The target is a nucleotidyltransferase family protein from Enterococcus.

Target sequence: MNNLLTEEQVCRWLEEDQQMMSLLRIIQSWHLPDCWLVAGTLRTFLWNRLSQKENQARDVDVIFFDPTLSYSDSEAWGASLASQYPQINWEIKNQAWMHQHNFADEEPYTSSLEAVSKYPETCTALACRLQGKKVEFVALWGLQDLANFRVRPTPQFAQSERYLQVYRQRVAKKNWATLWPALKIEG

Starting binder sequence: NKKEENYELAKKVVKELAKEMGIEDSNIYFPALREAIKIANEQGADEEILREDAKAYIEKLLKEQQ

Computed backbone of the complex, before any changes:
């Protein structure tokens, strides 16, 4: 069966979810530049909706992009923001300094969404934010893999054996198949 | 280089202002730091001018919290 999921439907699901909207309002209140809720927080939310499960994400993943701040000041600011809501396991990262997380020779990003486009899995390359009262949602590589419980590398991680090995090691460490037995892991 | 020098000057100024003005709120401190870096990069690194402009910006942020 080929499941269909649109960005419009994702926006509606997010806007209906009081817990997700509470997170988005907090993130919006921080006024961080080019700031998005991303990655595993959104993947878990969407797979839960599609599978009618209530698995918990470990982190609330937030990114922003500000090349004017140093790495250490970015970390200090993120820690201070996280301390305002200590019940939530925030992960707040300035993408201006994260381009070498996996590989020392990667070029700097120019935006938060460029960083998201280079995440290891298509199902992880997701971002949303609140603008006024409306949710903006972007799936950088579409929603077809996520909607059909397929785990595939993004083009960045499919481009060579070097990148594929990182993708495979990362996926092997995740417990996704235990939480969602229907997953098909490829690559 | 000049951008690193501007950064360190802005950080020095904002740290001194925060101590002088009793600023412990990160919702004031870090936006003030970002603005001070921008000012230093745009106007050059005159410390007294930067201090005056950064202080005015902090006062603006404090008023917006009321």
């Amino acid at each position: 069966m080929n499941n269909l999921l649109t960005e419009e439907q994702v926006c509606r699901w997010l806007e209906e979810d009081q817990q997700m909207m509470s997170l988005l309002r907090i993130i919006q209140s921080w006024h961080l530049p080019d700031c998005w809720l991303v990655a595993g927080t959104l993947r878990t939310f969407l797979w839960n909706r599609l599978s009618q499960k209530e698995n918990q994400a470990r982190d609330v993943d937030v990114i922003f992009f500000d090349p004017t701040l140093s790495y250490s000041d970015s970390e200090a600011w993120g820690a201070s923001l996280a301390s305002q809501y200590p019940q939530i396991n925030w992960e707040i990262k300035n993408q201006a300094w994260m381009h070498q997380h996996n590989f020392a020779d990667e070029e700097p990003y120019t935006s938060s969404l460029e960083a998201v486009s280079k995440y290891p899995e298509t199902c992880t390359a997701l971002a949303c934010r609140l603008q006024g009262k409306k949710v903006e949602f972007v799936a950088l590589w579409g929603l077809q893999d996520l909607a059909n419980f397929r785990v595939r590398p993004t083009p960045q991680f499919a481009q060579s054996e070097r990148y594929l090995q990182v993708y495979r090691q990362r996926v092997a460490k995740k417990n996704w198949a235990t939480l969602w037995p229907a997953l098909k892991i490829e690559g | 280089n000049k951008k690193e020098e501007n950064y360190e000057l802005a950080k020095k100024v904002v740290k001194e202002l925060a101590k002088e003005m009793g600023i412990e709120d990160s919702n004031i401190y870090f936006p003030a730091l970002r603005e001070a870096i921008k000012i230093a990069n745009e106007q050059g690194a005159d410390e007294e001018i930067l201090r005056e402009d950064a202080k005015a910006y902090i006062e603006k942020l404090l008023k917006e919290q009321q």

Every structure and every effect on binding described here is computed, and none is measured.

## Step 1: K38I

With K38I, in the binder's second helix, predicted binding is much stronger. The lysine has no steady contact with the target, and the isoleucine only grazes target T68. Nearby, binder R34 trades its packing against target P33 for T68. These small changes do not readily explain so large a gain. K38I enters the working design.

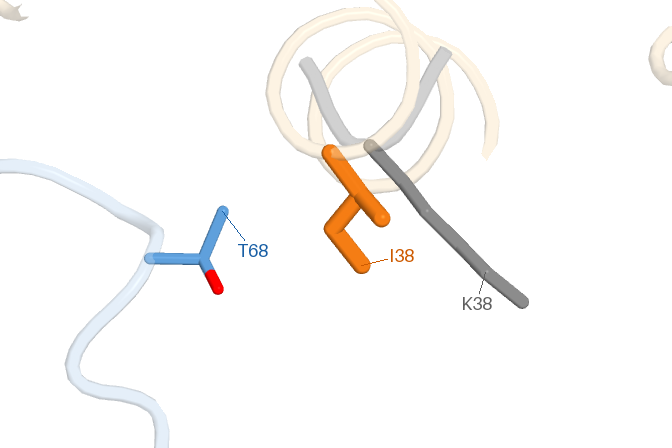
Binder edit K38I near target T68, with the old side chain in gray, the new one in orange and the target in blue. Throughout, dashed lines are the polar contacts of just the one model drawn; a bond that most other predictions lack is treated as absent in the text.

## Step 2: P31Q

P31Q, also in helix 2, comes out ahead in the prediction. Glutamine keeps the proline's contact with target W77 and adds a hydrogen bond to the backbone of target W30. Binder N27 gains a hydrogen bond to target W77, and binder R34 recovers target P33. The amide probably helps by reaching a backbone group that proline cannot, and removing a proline may also suit the helix. The edit is kept.

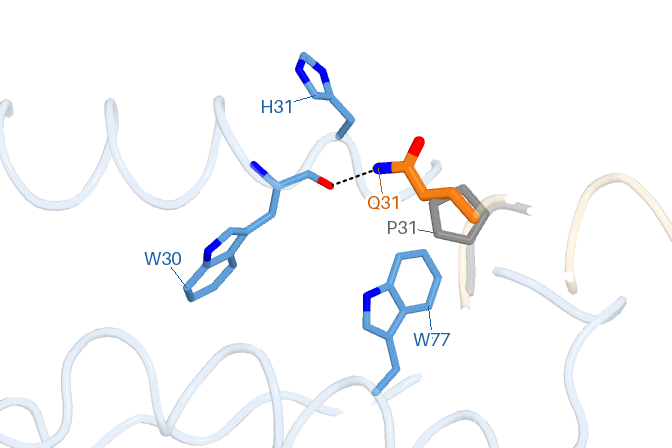
Binder edit P31Q with target W30, H31 and W77.

## Step 3: L33M and R34P

L33M and R34P go into helix 2 together, and computed binding drops sharply. In the working design, binder L33 rests on target L69, while binder R34 lies against target P33, D66 and T68 and forms a salt bridge with D66. The variant cannot be placed reliably on the target. Proline removes the charge and may distort the helix, but its effect cannot be separated from the methionine's. Neither edit is kept.

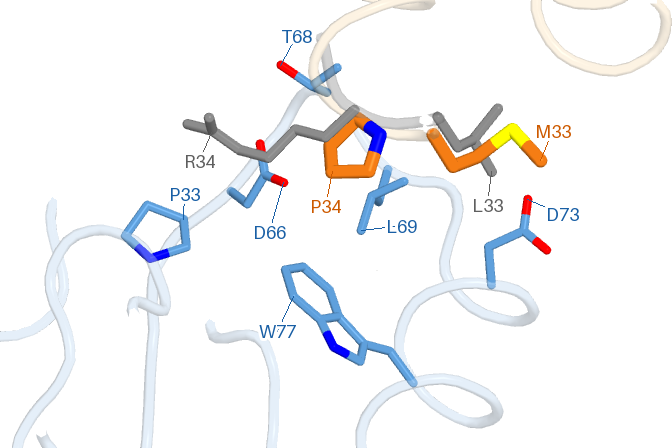
Binder edits L33M and R34P, overlaid on the earlier design's pose, with target P33, D66, T68 and L69.

## Step 4: R34H

R34H comes out far behind in the prediction. Histidine touches target D66 and hydrogen bonds to it, but the salt bridge and the packing against target P33 and T68 are gone. A new hydrogen bond from binder N27 to the backbone of target W30 does not compensate. This acidic patch appears to favor arginine's reach and positive charge, and R34 stays.

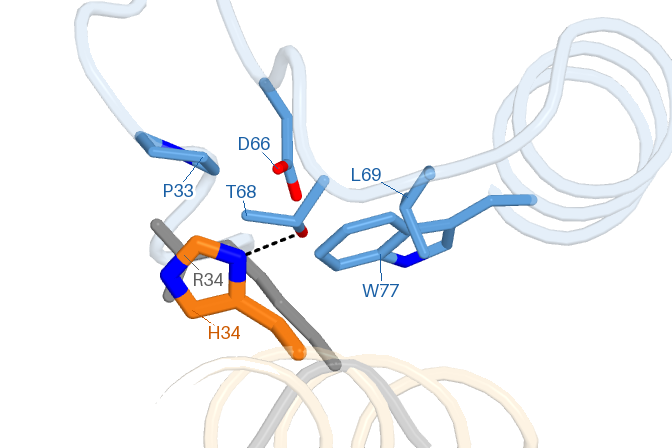
Binder edit R34H with target P33, D66, T68, L69 and W77.

## Step 5: Q31R and N41K

Pairing Q31R with N41K, both in helix 2, makes predicted binding much weaker. Binder Q31 bonds to the backbone of target W30 and leans on target W77, whereas binder N41 has no lasting target contact. The variant's position is too uncertain to give new contacts. Arginine may fit poorly where the neutral amide sits, though neither edit is tested alone. Both are dropped.

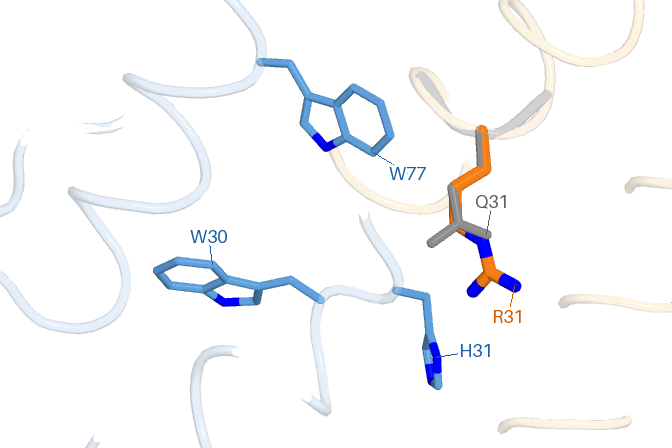
Binder edit Q31R, overlaid on the earlier design's pose, with target W30, H31 and W77.

## Step 6: Y7R

Computed binding goes down with Y7R, in helix 1. The tyrosine lies against target L69 and S70 and hydrogen bonds to target D73 and to both the side chain and backbone of S70. Arginine still touches S70 and bonds to the backbone of target T68, but gives up the rest. A rigid ring tipped with a hydroxyl seems better suited to this partly nonpolar, partly polar surface. Y7 stays.

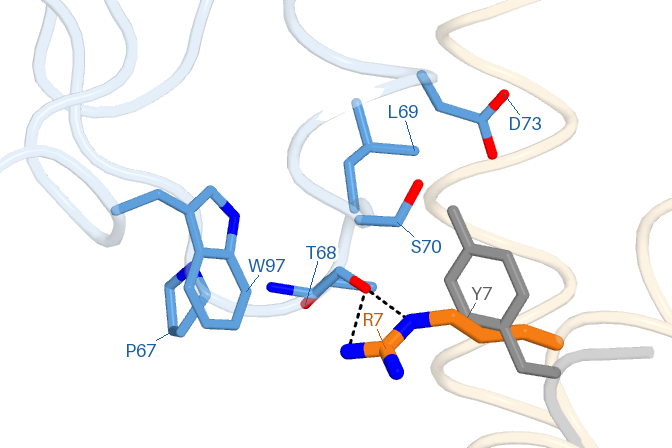
Binder edit Y7R with target T68, L69, S70 and D73.

## Step 7: I23V and I37V

I23V, in a loop, and I37V, in helix 2, together come out ahead in the prediction. Binder position 23 has no steady target contact before or after, and V37 sits against target T68 as I37 does. Elsewhere, binder L33 gains packing against target D73, and binder R34 against target L69. A smaller side chain at 37 may let the helix settle closer, but the gain belongs to the pair. Both join the working design.

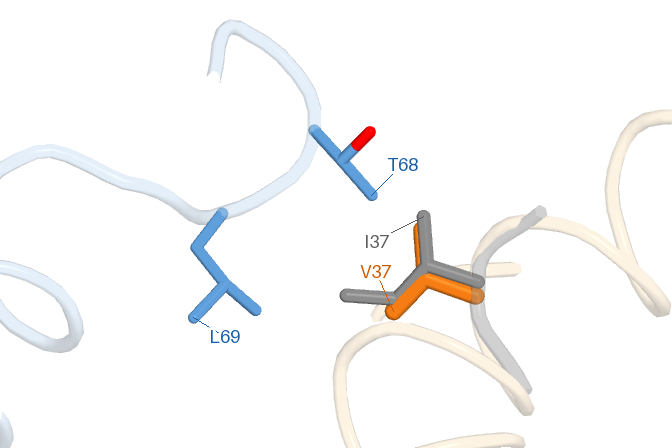
Binder edit I37V with target T68 and L69.

## Step 8: N27L

Predicted binding is much weaker after N27L, in helix 2. The asparagine hydrogen bonds to target W77 and the backbone of target W30, and touches target L81. Leucine lies against target S80, L81 and Q84, but its side chain cannot hydrogen bond. Binder Q31 also loses its bonds to the backbone of target W30 and H31 and its contact with W77, which suggests that the two amides work together. N27 is retained.

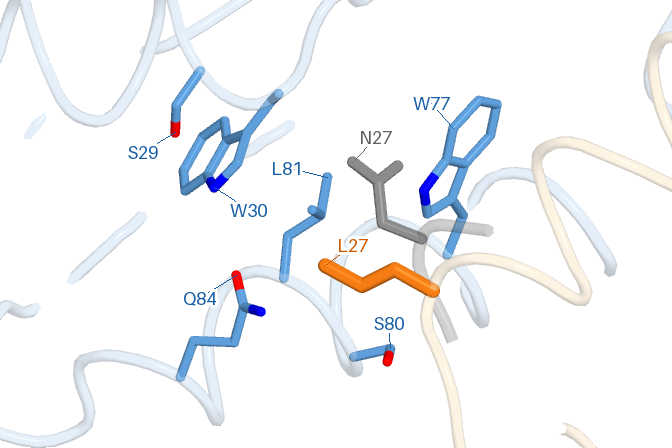
Binder edit N27L with target W30, W77, S80, L81 and Q84.

## Step 9: R34N

R34N sends computed binding far down. Binder R34 now spans target P33, D66, T68, L69 and W77, with its salt bridge to D66 intact. The asparagine variant has no dependable placement. As with histidine, a shorter side chain without a firm positive charge probably cannot cover this patch. The working design is unchanged.

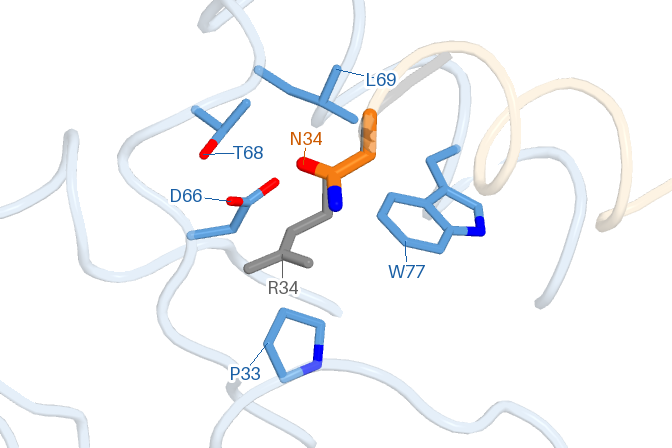
Binder edit R34N, overlaid on the earlier design's pose, with target P33, D66, T68, L69 and W77.

## Step 10: F30Y and L33K

The helix 2 pair F30Y and L33K falls far behind in the prediction. Binder F30 rests on target D73, A76 and W77, and binder L33 on target L69 and D73. How the variant would sit is unclear. Both edits put polar groups where nonpolar side chains pack, and burying them may be costly, but either could be responsible. Neither is carried forward.

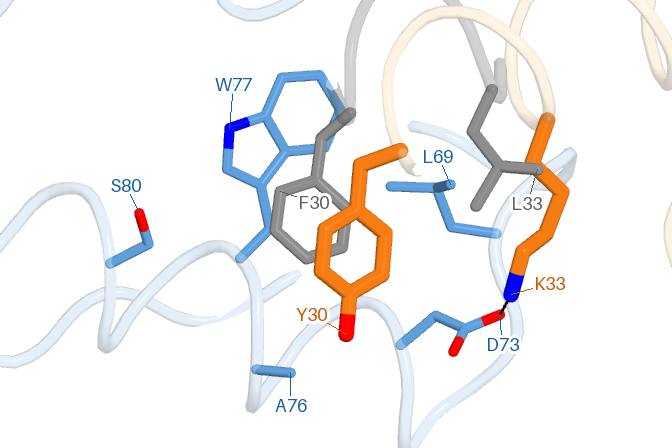
Binder edits F30Y and L33K with target L69, D73, A76, W77 and S80.

## Step 11: S26V

With S26V, in helix 2, predicted binding is weaker. Serine hydrogen bonds to target S80, while valine only presses against it. A hydroxyl seems a better partner for this polar target side chain than a branched hydrocarbon, and S26 stays.

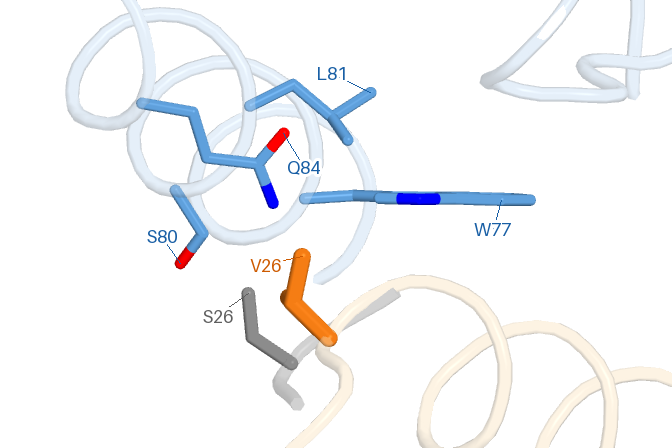
Binder edit S26V with target W77, S80, L81 and Q84.

## Step 12: I38H

I38H lowers computed binding. The isoleucine's light touch on target T68 gives way to no stable contact. Binder R34 also loses target T68 and L69, and binder V37 loses T68. Since both lysine and histidine do worse here, isoleucine may act indirectly, helping its neighbors sit against this target loop. I38 remains.

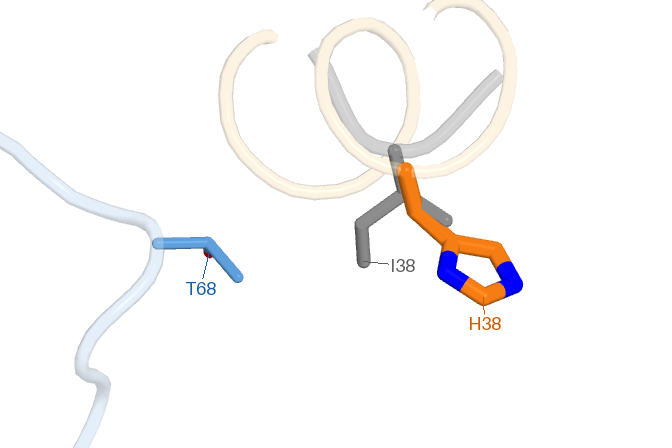
Binder edit I38H near target T68.

## Step 13: F30K

Computed binding falls steeply with F30K. The edit removes the ring that covers target D73, A76 and W77, and no trustworthy arrangement of the complex emerges. A flexible, charged chain is probably a poor substitute for a flat nonpolar face beside alanine and tryptophan, even with the acidic D73 nearby. The edit is discarded.

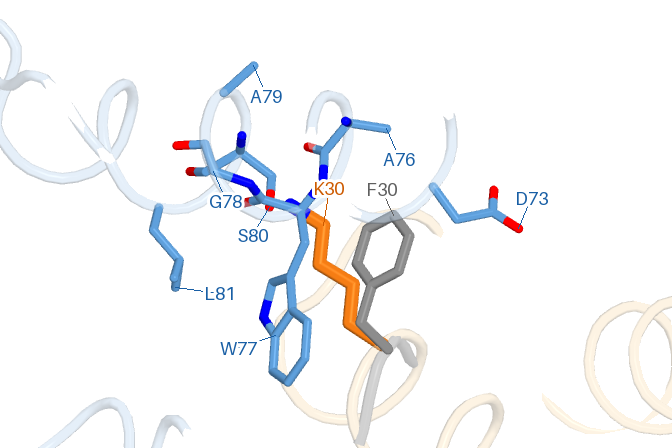
Binder edit F30K, overlaid on the earlier design's pose, with target D73, A76, W77 and S80.

## Step 14: F30R

F30R comes out far behind in the prediction. Its placement is uncertain, so nothing can be said about what replaces the phenylalanine's packing on the target helix. Arginine has a flat end group but is charged like lysine, and the two results suggest that this position favors nonpolar bulk. F30 stays.

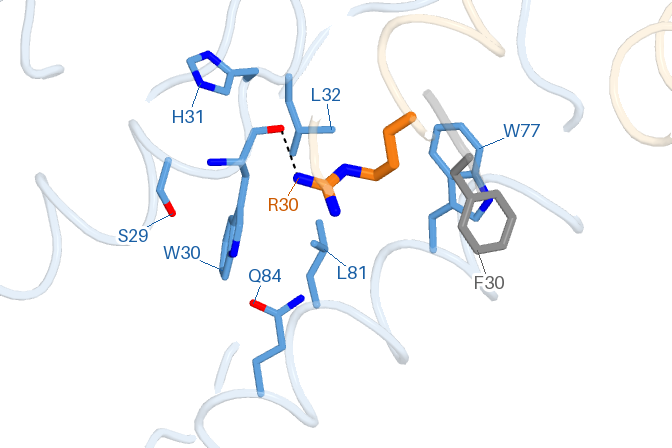
Binder edit F30R with target W30, H31, W77 and L81.

## Step 15: Q31I

Predicted binding is weaker with Q31I. Isoleucine keeps the contact with target W77 but loses the glutamine's hydrogen bonds to the backbone of target W30 and H31. Proline likewise offers only packing and trails glutamine, so those bonds probably account for the difference. Q31 is retained.

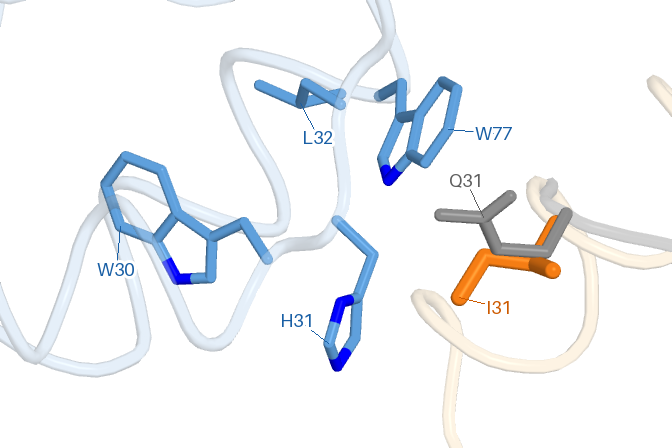
Binder edit Q31I with target W30, H31, L32 and W77.

## Final design

The best design overall is the working design from step 7, carrying I23V, P31Q, I37V and K38I. Its predicted binding is much stronger than that of the start, and its interface is modelled with confidence.

Final binder sequence: NKKEENYELAKKVVKELAKEMGVEDSNIYFQALREAVIIANEQGADEEILREDAKAYIEKLLKEQQ

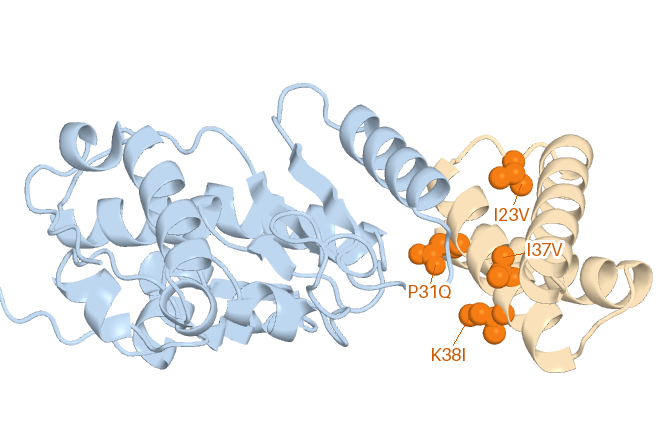
The whole final complex, with the target in pale blue, the binder in pale orange and the side chains that differ from the start as orange spheres.

## What the predictions favor

The predictions favor an interface carried mainly by binder helix 2. Position 30 suits a nonpolar aromatic ring against target A76 and W77, and position 34 a long, positive arginine that pairs with target D66 and packs on the residues around it. Binder N27 and Q31 supply amides for the target backbone around W30, and binder S26 a hydroxyl for target S80. From helix 1, Y7 combines packing and hydrogen bonding around target S70, while K11 forms a salt bridge with target D73 that no step tests.

Near target T68 and L69, the favored design has the aliphatic binder residues L33, V37 and I38, although only position 38 is varied alone. The changes to avoid in the binder are a positive charge at 30, a shorter or neutral residue at 34, arginine at 7, lysine or histidine at 38, and purely nonpolar side chains in place of the hydrogen bonding ones at 26, 27 and 31.